Shaping a minibinder against an actinomycete superoxide dismutase

The surface covered on this Actinomycetes superoxide dismutase is a mostly helical patch of leucine, isoleucine and alanine, bordered by charged and polar side chains and a loop rich in proline and glycine. A 91-residue minibinder meets it with helix 1, helix 4 and a short tail.

Target sequence: MTATGSDHTSPGNGIPGNPGPGPAILAAQQAAGVVAAKHRGDFAGAENLLAAMGDERTQARGFCLLAELALALVRTQTGQSMDDLVQELCLLMAEATHAGPPIAD

Starting binder sequence: SPEEDKKALVALFKVLLRILIRFFKVEKDPRLDGIAELVKDALKNADKYTPEEIIAFLNKLISLAKKVGSPRLTDLVEMLKNIFIDVANPQ

Here is the predicted structure of the unmutated complex.
């Protein structure tokens, strides 16, 4: 079977709820803006930016793309495979939930 | 719009190229110098790429990384290519 016509010219590939490349990248930029606002302590601004991103699916896609890019950057420094890096992060998060209050003794 | 989508994909391409430049700076492997120059040239000319040319360029980098024998670079470029394809073909 030969493909006829252009495989990349059709708007949408029939998958509802998936934005095109422009909205996906915009969502990632907006997600980075949310993180930056929180870092500066502008929590009201961060909430406004988050709400402006769109629905929860759009927000999740934006943060997922941002996380992938950030982890790719981390990998350039550590040389880890993606699986090893994610496993390490998951272990660190598990340790944080068991760390408890600061040492009082 | 198609014009906004193209601009967005070129912007993503530039991000991916800058990640690769960081890899070359940390890795400091002279066998990769030729590949690093191709990446820097692509960054300078990124606005001239179509999405199809971006995928072709990333595939070329994967092939070159394999020839040099750099599994770290090969794995990184394959990851970046998958990120690009996912954004370009939102399925």

All structures and binding effects here come from computation, not from measurement. Each candidate is compared with the parent sequence, the best design so far. Residues belong to the binder unless marked as the target's.

What does L12F/V26R do in helix 1? Predicted binding is weaker. In the parent sequence, L12 rests against target I25 and V26 against target Q77. Phenylalanine may be too bulky for the leucine's place, but the candidate cannot be positioned reliably, and either replacement could be responsible.

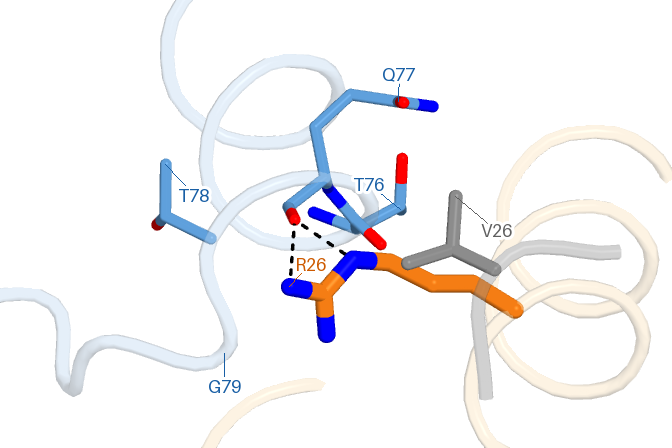
V26R beside target T76, Q77, T78 and G79, with the old side chain gray, the new one orange and target residues blue. These views use one predicted model apiece and draw its polar contacts as dashes; the text goes by what most predictions agree on, which may be fewer bonds.

How does the same helix respond to the shorter side chains of D5S/R22N? Predicted affinity is about the same, and the parent sequence stays. D5 originally touches target P21, and R22 touches target T76. Neither contact seems essential at this stage, although the candidate's placement is uncertain.

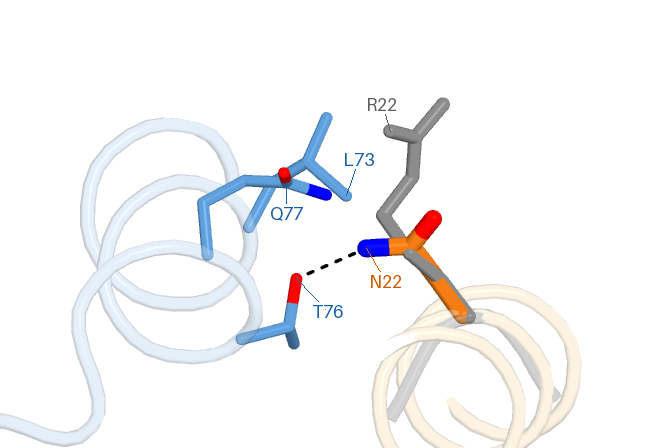
R22N near target L73, T76 and Q77.

What about D5H/V87I, which alters both contacting helices? The modelled interaction gets weaker. D5 loses its negative charge beside target P21, while V87, nestled against target P21, I25 and L65, grows by a carbon. With no dependable model of the complex, the cause remains open.

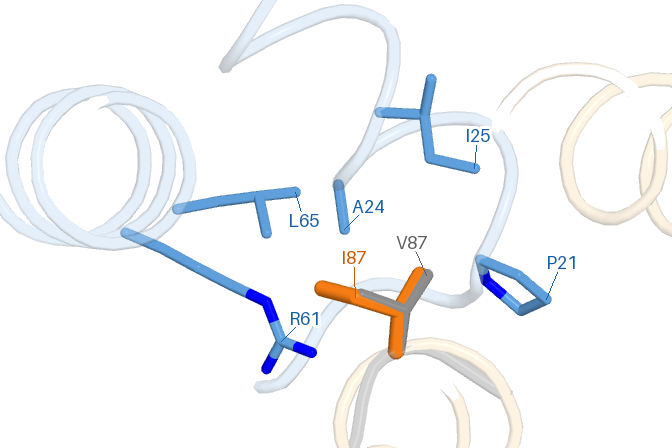
V87I laid onto the earlier pose, among target P21, A24, I25, R61 and L65.

How does V15I/I19G fare in the middle of helix 1? It is predicted to impair binding. V15 normally meets target L69, and I19 covers target A72 and L73. The new arrangement is unclear, but glycine offers no side chain for that nonpolar surface and tends to loosen helices, which could explain the loss.

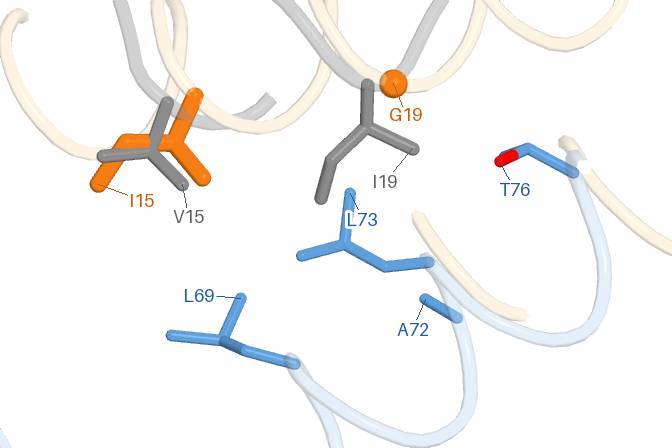
I19G and V15I facing target L69, A72, L73 and T76.

What follows from D75P/P90Y, in helix 4 and the tail? Predicted affinity is lower. In the parent sequence, D75 grazes target R75 and P90 lies along the target loop at N18, P19 and G20. Proline might distort helix 4, or tyrosine might fit the loop poorly; the modelled complex is too uncertain to tell.

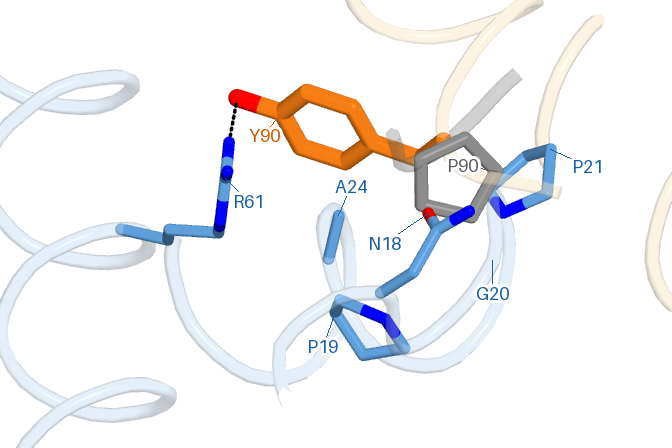
P90Y by target N18, P19, G20 and P21.

What happens with V26K/V87Y, in helices 1 and 4? The modelled interface improves greatly, and this becomes the parent sequence. K26 touches target Q77, as valine did. Y87 gives up target P21 and I25 to lie against target A24, R61 and L65, hydrogen bonding to the backbone of the last two. Elsewhere, Q91 loses a backbone hydrogen bond to target N18, and D86 comes near the like charge of target E68. Tyrosine's pairing of a broad ring with a hydroxyl plausibly outweighs these costs, though K26 may contribute.

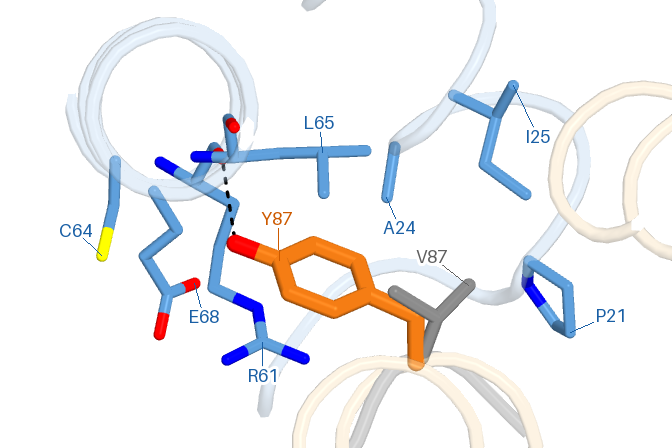
V87Y among target A24, R61, C64, L65 and E68.

How much do the conservative replacements D75N/I83L matter in helix 4? Predicted binding is far weaker. D75 now forms a salt bridge with target R75, which neutral asparagine reduces to a hydrogen bond. I83 touches target E68, and leucine adds target L65 and L69. Other contacts appear too, but D86 loses its salt bridge and backbone hydrogen bond to target R61. The charge pairs may be worth more than the added packing.

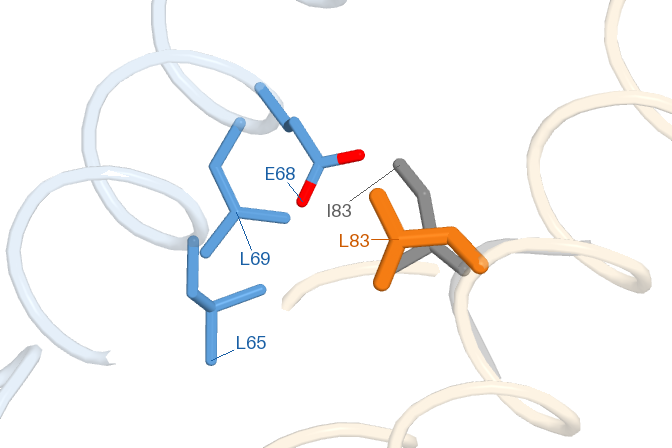
I83L against target L65, E68 and L69.

What if one isoleucine shrinks and another grows, in I19V/I83Y? The modelled interface deteriorates sharply. I19 sits against target A72 and L73, and I83 against target E68. Valine could underfill the first site or tyrosine crowd the second, but no trustworthy pose emerges to show either.

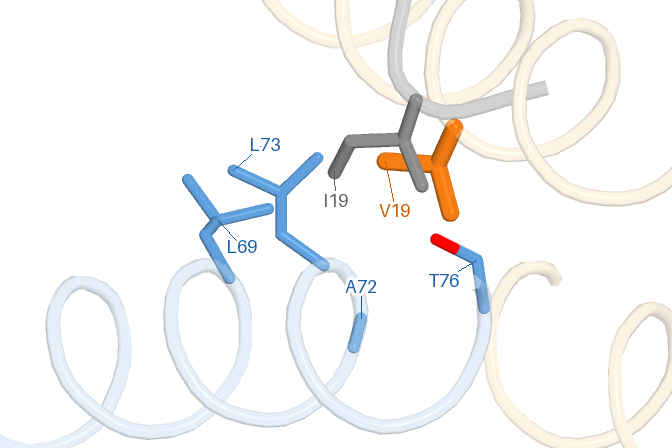
I19V near target L69, A72, L73 and T76.

Where does R22W/D75M, which exchanges charges for hydrophobic groups, lead? Predicted affinity is much lower. R22 only brushes target L73, T76 and Q77, whereas D75 pairs with target R75. Methionine cannot make that salt bridge, a plausible cost, although the candidate's own contacts are unresolved.

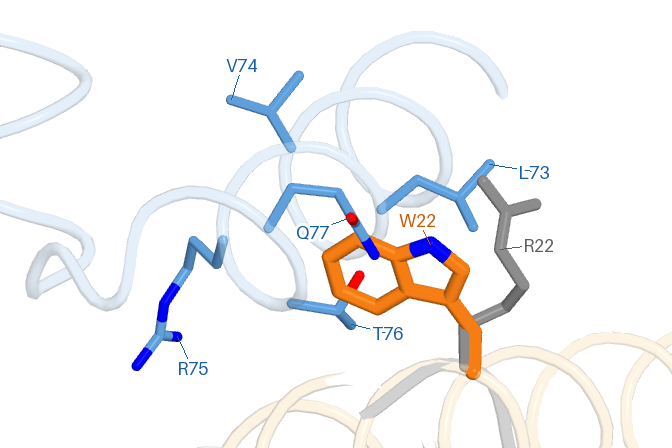
R22W laid onto the earlier pose, beside target L73, T76 and Q77.

What comes of D5I/Q91H, at opposite ends of the chain? The modelled interaction gets much weaker. In the parent sequence, D5 touches target P21 and hydrogen bonds to the backbone of target G22, while Q91 hardly reaches target N18. An isoleucine side chain cannot supply that bond, which may matter, but the new binding geometry is doubtful.

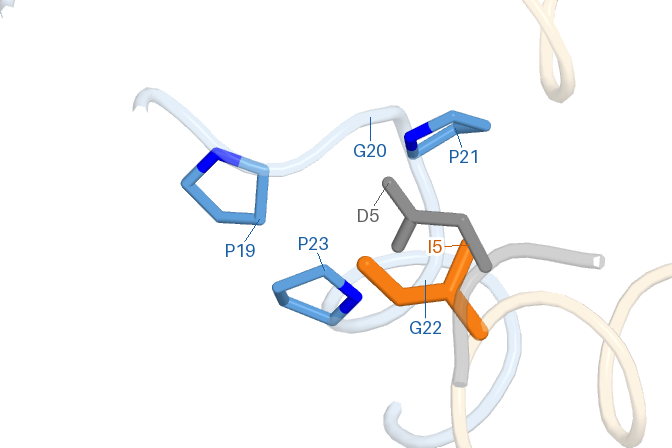
D5I next to target P21, G22 and P23.

How does helix 1 take to A11S/R22E? Predicted binding is stronger, and both replacements enter the parent sequence. Position 11 has no lasting target contact before or after. E22 settles against target L73, which arginine only skimmed, while I19 loses its contact with that leucine. These small shifts do not clearly explain the gain.

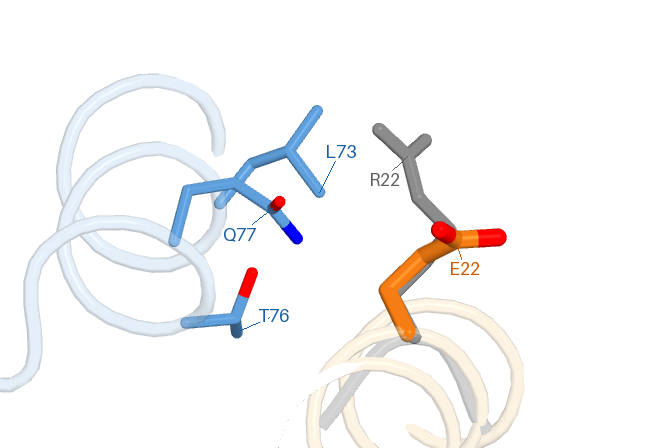
R22E alongside target L73, T76 and Q77.

What is the effect of Y87V/Q91P near the binder's end? It is predicted to impair binding severely. Valine returns to target P21, I25 and L65 without tyrosine's hydrogen bonds, and P91 makes no steady contact. I83 gains target L69, but I19 loses it, and L12 lets go of target I25 and L65. This supports the idea of Y87 as an anchor, though proline's share cannot be separated.

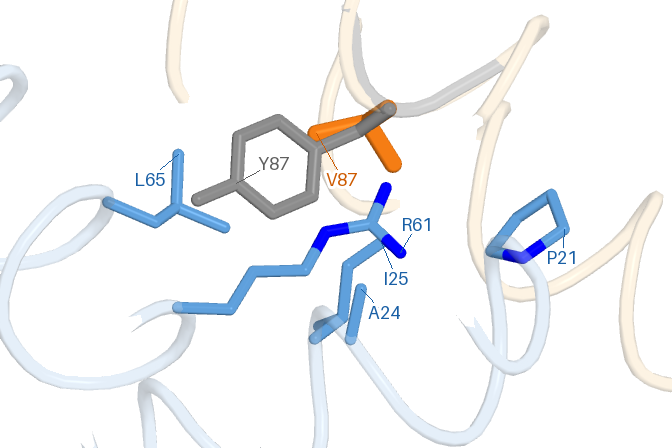
Y87V with the old binder laid onto the new pose, among target P21, A24, I25, R61 and L65.

What do the glutamates of D5E/Q91E bring? Predicted affinity is far lower. E5 keeps the charge but only grazes target P21 and G22, without the backbone hydrogen bond, and L9 also loses target P21. E91 gives up glutamine's faint touch on target N18. Aspartate's shorter reach may suit this site, though the new charge in the tail could also hurt.

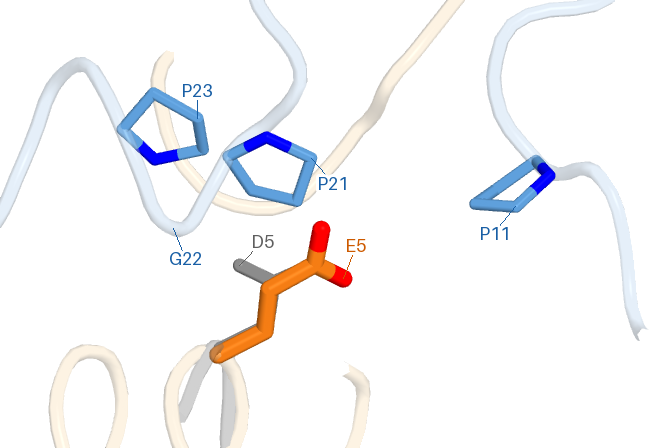
D5E with the old binder laid onto the new pose, near target P21, G22 and P23.

How does helix 4 handle L76I/L80V? The modelled interface deteriorates. Both leucines have only marginal target contacts. I76 leans on target R75 and V80 makes no steady contact, while D75 loses its salt bridge and M79 parts from target M82. Side chains that branch near the backbone are less favorable in helices and may unsettle these neighbors.

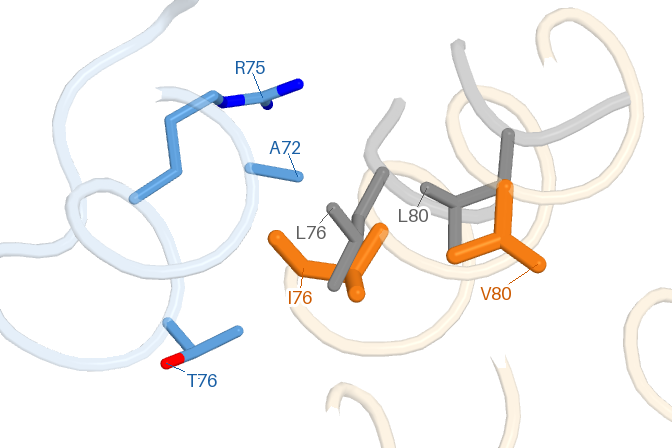
L76I and L80V opposite target A72, R75 and T76.

What results from I19V/Q91L, in helix 1 and the tail? Predicted binding is much weaker. Position 19 keeps target A72 but trades target L69 for L73, and L12 also loses target L69. L91 gains a backbone hydrogen bond to target R57, which apparently cannot make up for the thinner cover over target L69.

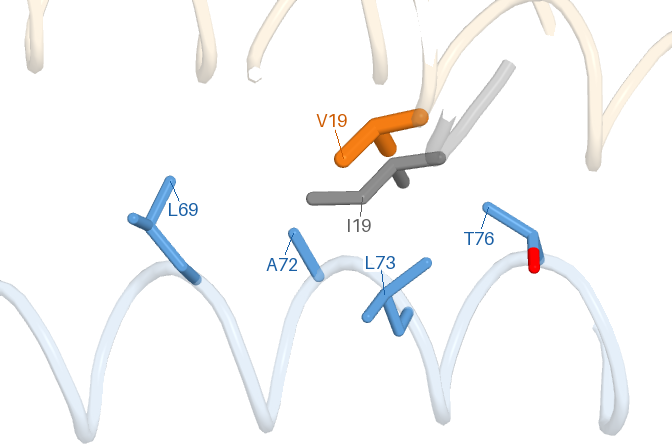
I19V facing target L69, A72, L73 and T76.

What do smaller side chains on both helices, L12A/I83T, produce? The modelled interaction gets far weaker. L12 spans target I25, L65 and L69, and I83 lies against target E68. The candidate has no reliable placement, but both replacements remove hydrocarbon that probably helps fill the interface.

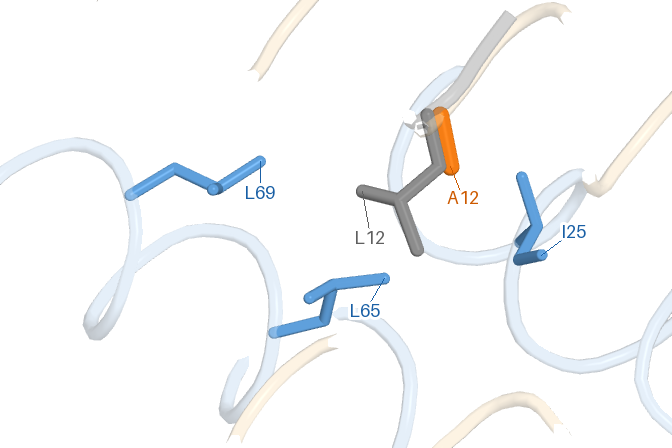
L12A by target I25, L65 and L69.

And V15H/Y87I, again in helices 1 and 4? The modelled interface deteriorates greatly. Histidine puts a polar ring where V15 meets target L69, and isoleucine lacks tyrosine's hydroxyl for bonding to the backbone of target R61 and L65. Either could be costly; the new contacts cannot be established.

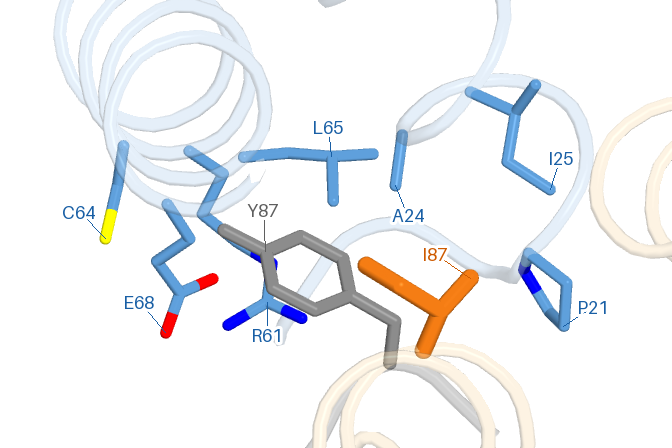
Y87I among target A24, R61, C64, L65 and E68.

How does L16M/M79Q, on the same two helices, turn out? Predicted affinity is higher, and both replacements are kept. M16 rests on target L69, which leucine scarcely reached, and I19 regains target L73. Q79 gives up methionine's contact with target A72, retains target M82, and hydrogen bonds to target R75 where methionine simply lay against it. Fuller nonpolar packing and a polar partner for the arginine may both help.

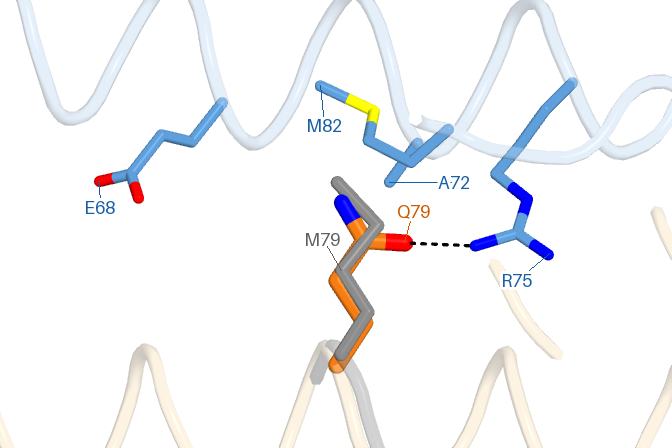
M79Q near target E68, A72, R75 and M82.

The best design overall carries A11S/L16M/R22E/V26K/M79Q/V87Y. Its interface is modelled with confidence, and its predicted binding is far stronger than the starting binder's.

Final binder sequence: SPEEDKKALVSLFKVMLRILIEFFKKEKDPRLDGIAELVKDALKNADKYTPEEIIAFLNKLISLAKKVGSPRLTDLVEQLKNIFIDYANPQ

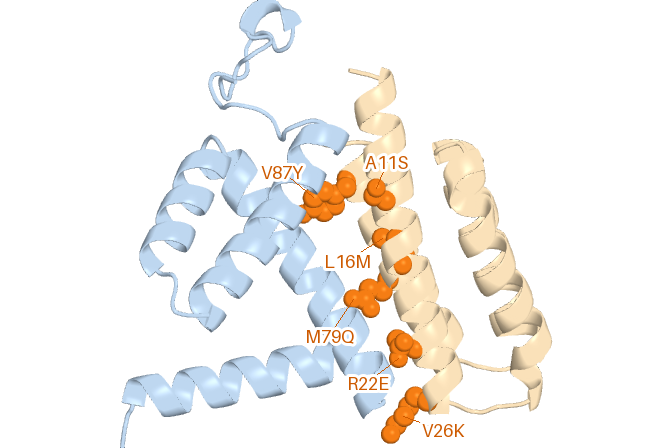
The final complex, with the target pale blue, the binder pale orange and side chains that differ from the start as orange spheres.

The predictions favor a nonpolar stripe along helix 1, with A8, L9, L12, V15, M16 and I19 covering target P21, I25, L65, L69, A72 and L73. Beyond it, E22, F23 and K26 meet target L73, T76 and Q77. On helix 4, they favor isoleucine at 83 and tyrosine at 87, which both packs against the target and bonds to its backbone. Around this core, the preferred polar groups have specific partners: D5 for the backbone of target G22, D75 and Q79 for target R75, and D86 for target R61.

Because the replacements come in pairs, lessons about single positions remain inferences. Within that limit, the predictions argue against shrinking L12 or I19, swapping Y87 for an aliphatic residue, removing the charge of D75, or disturbing D5 once its hydrogen bond has formed. They favor keeping the hydrophobic patch covered while preserving the salt bridges and hydrogen bonds around it.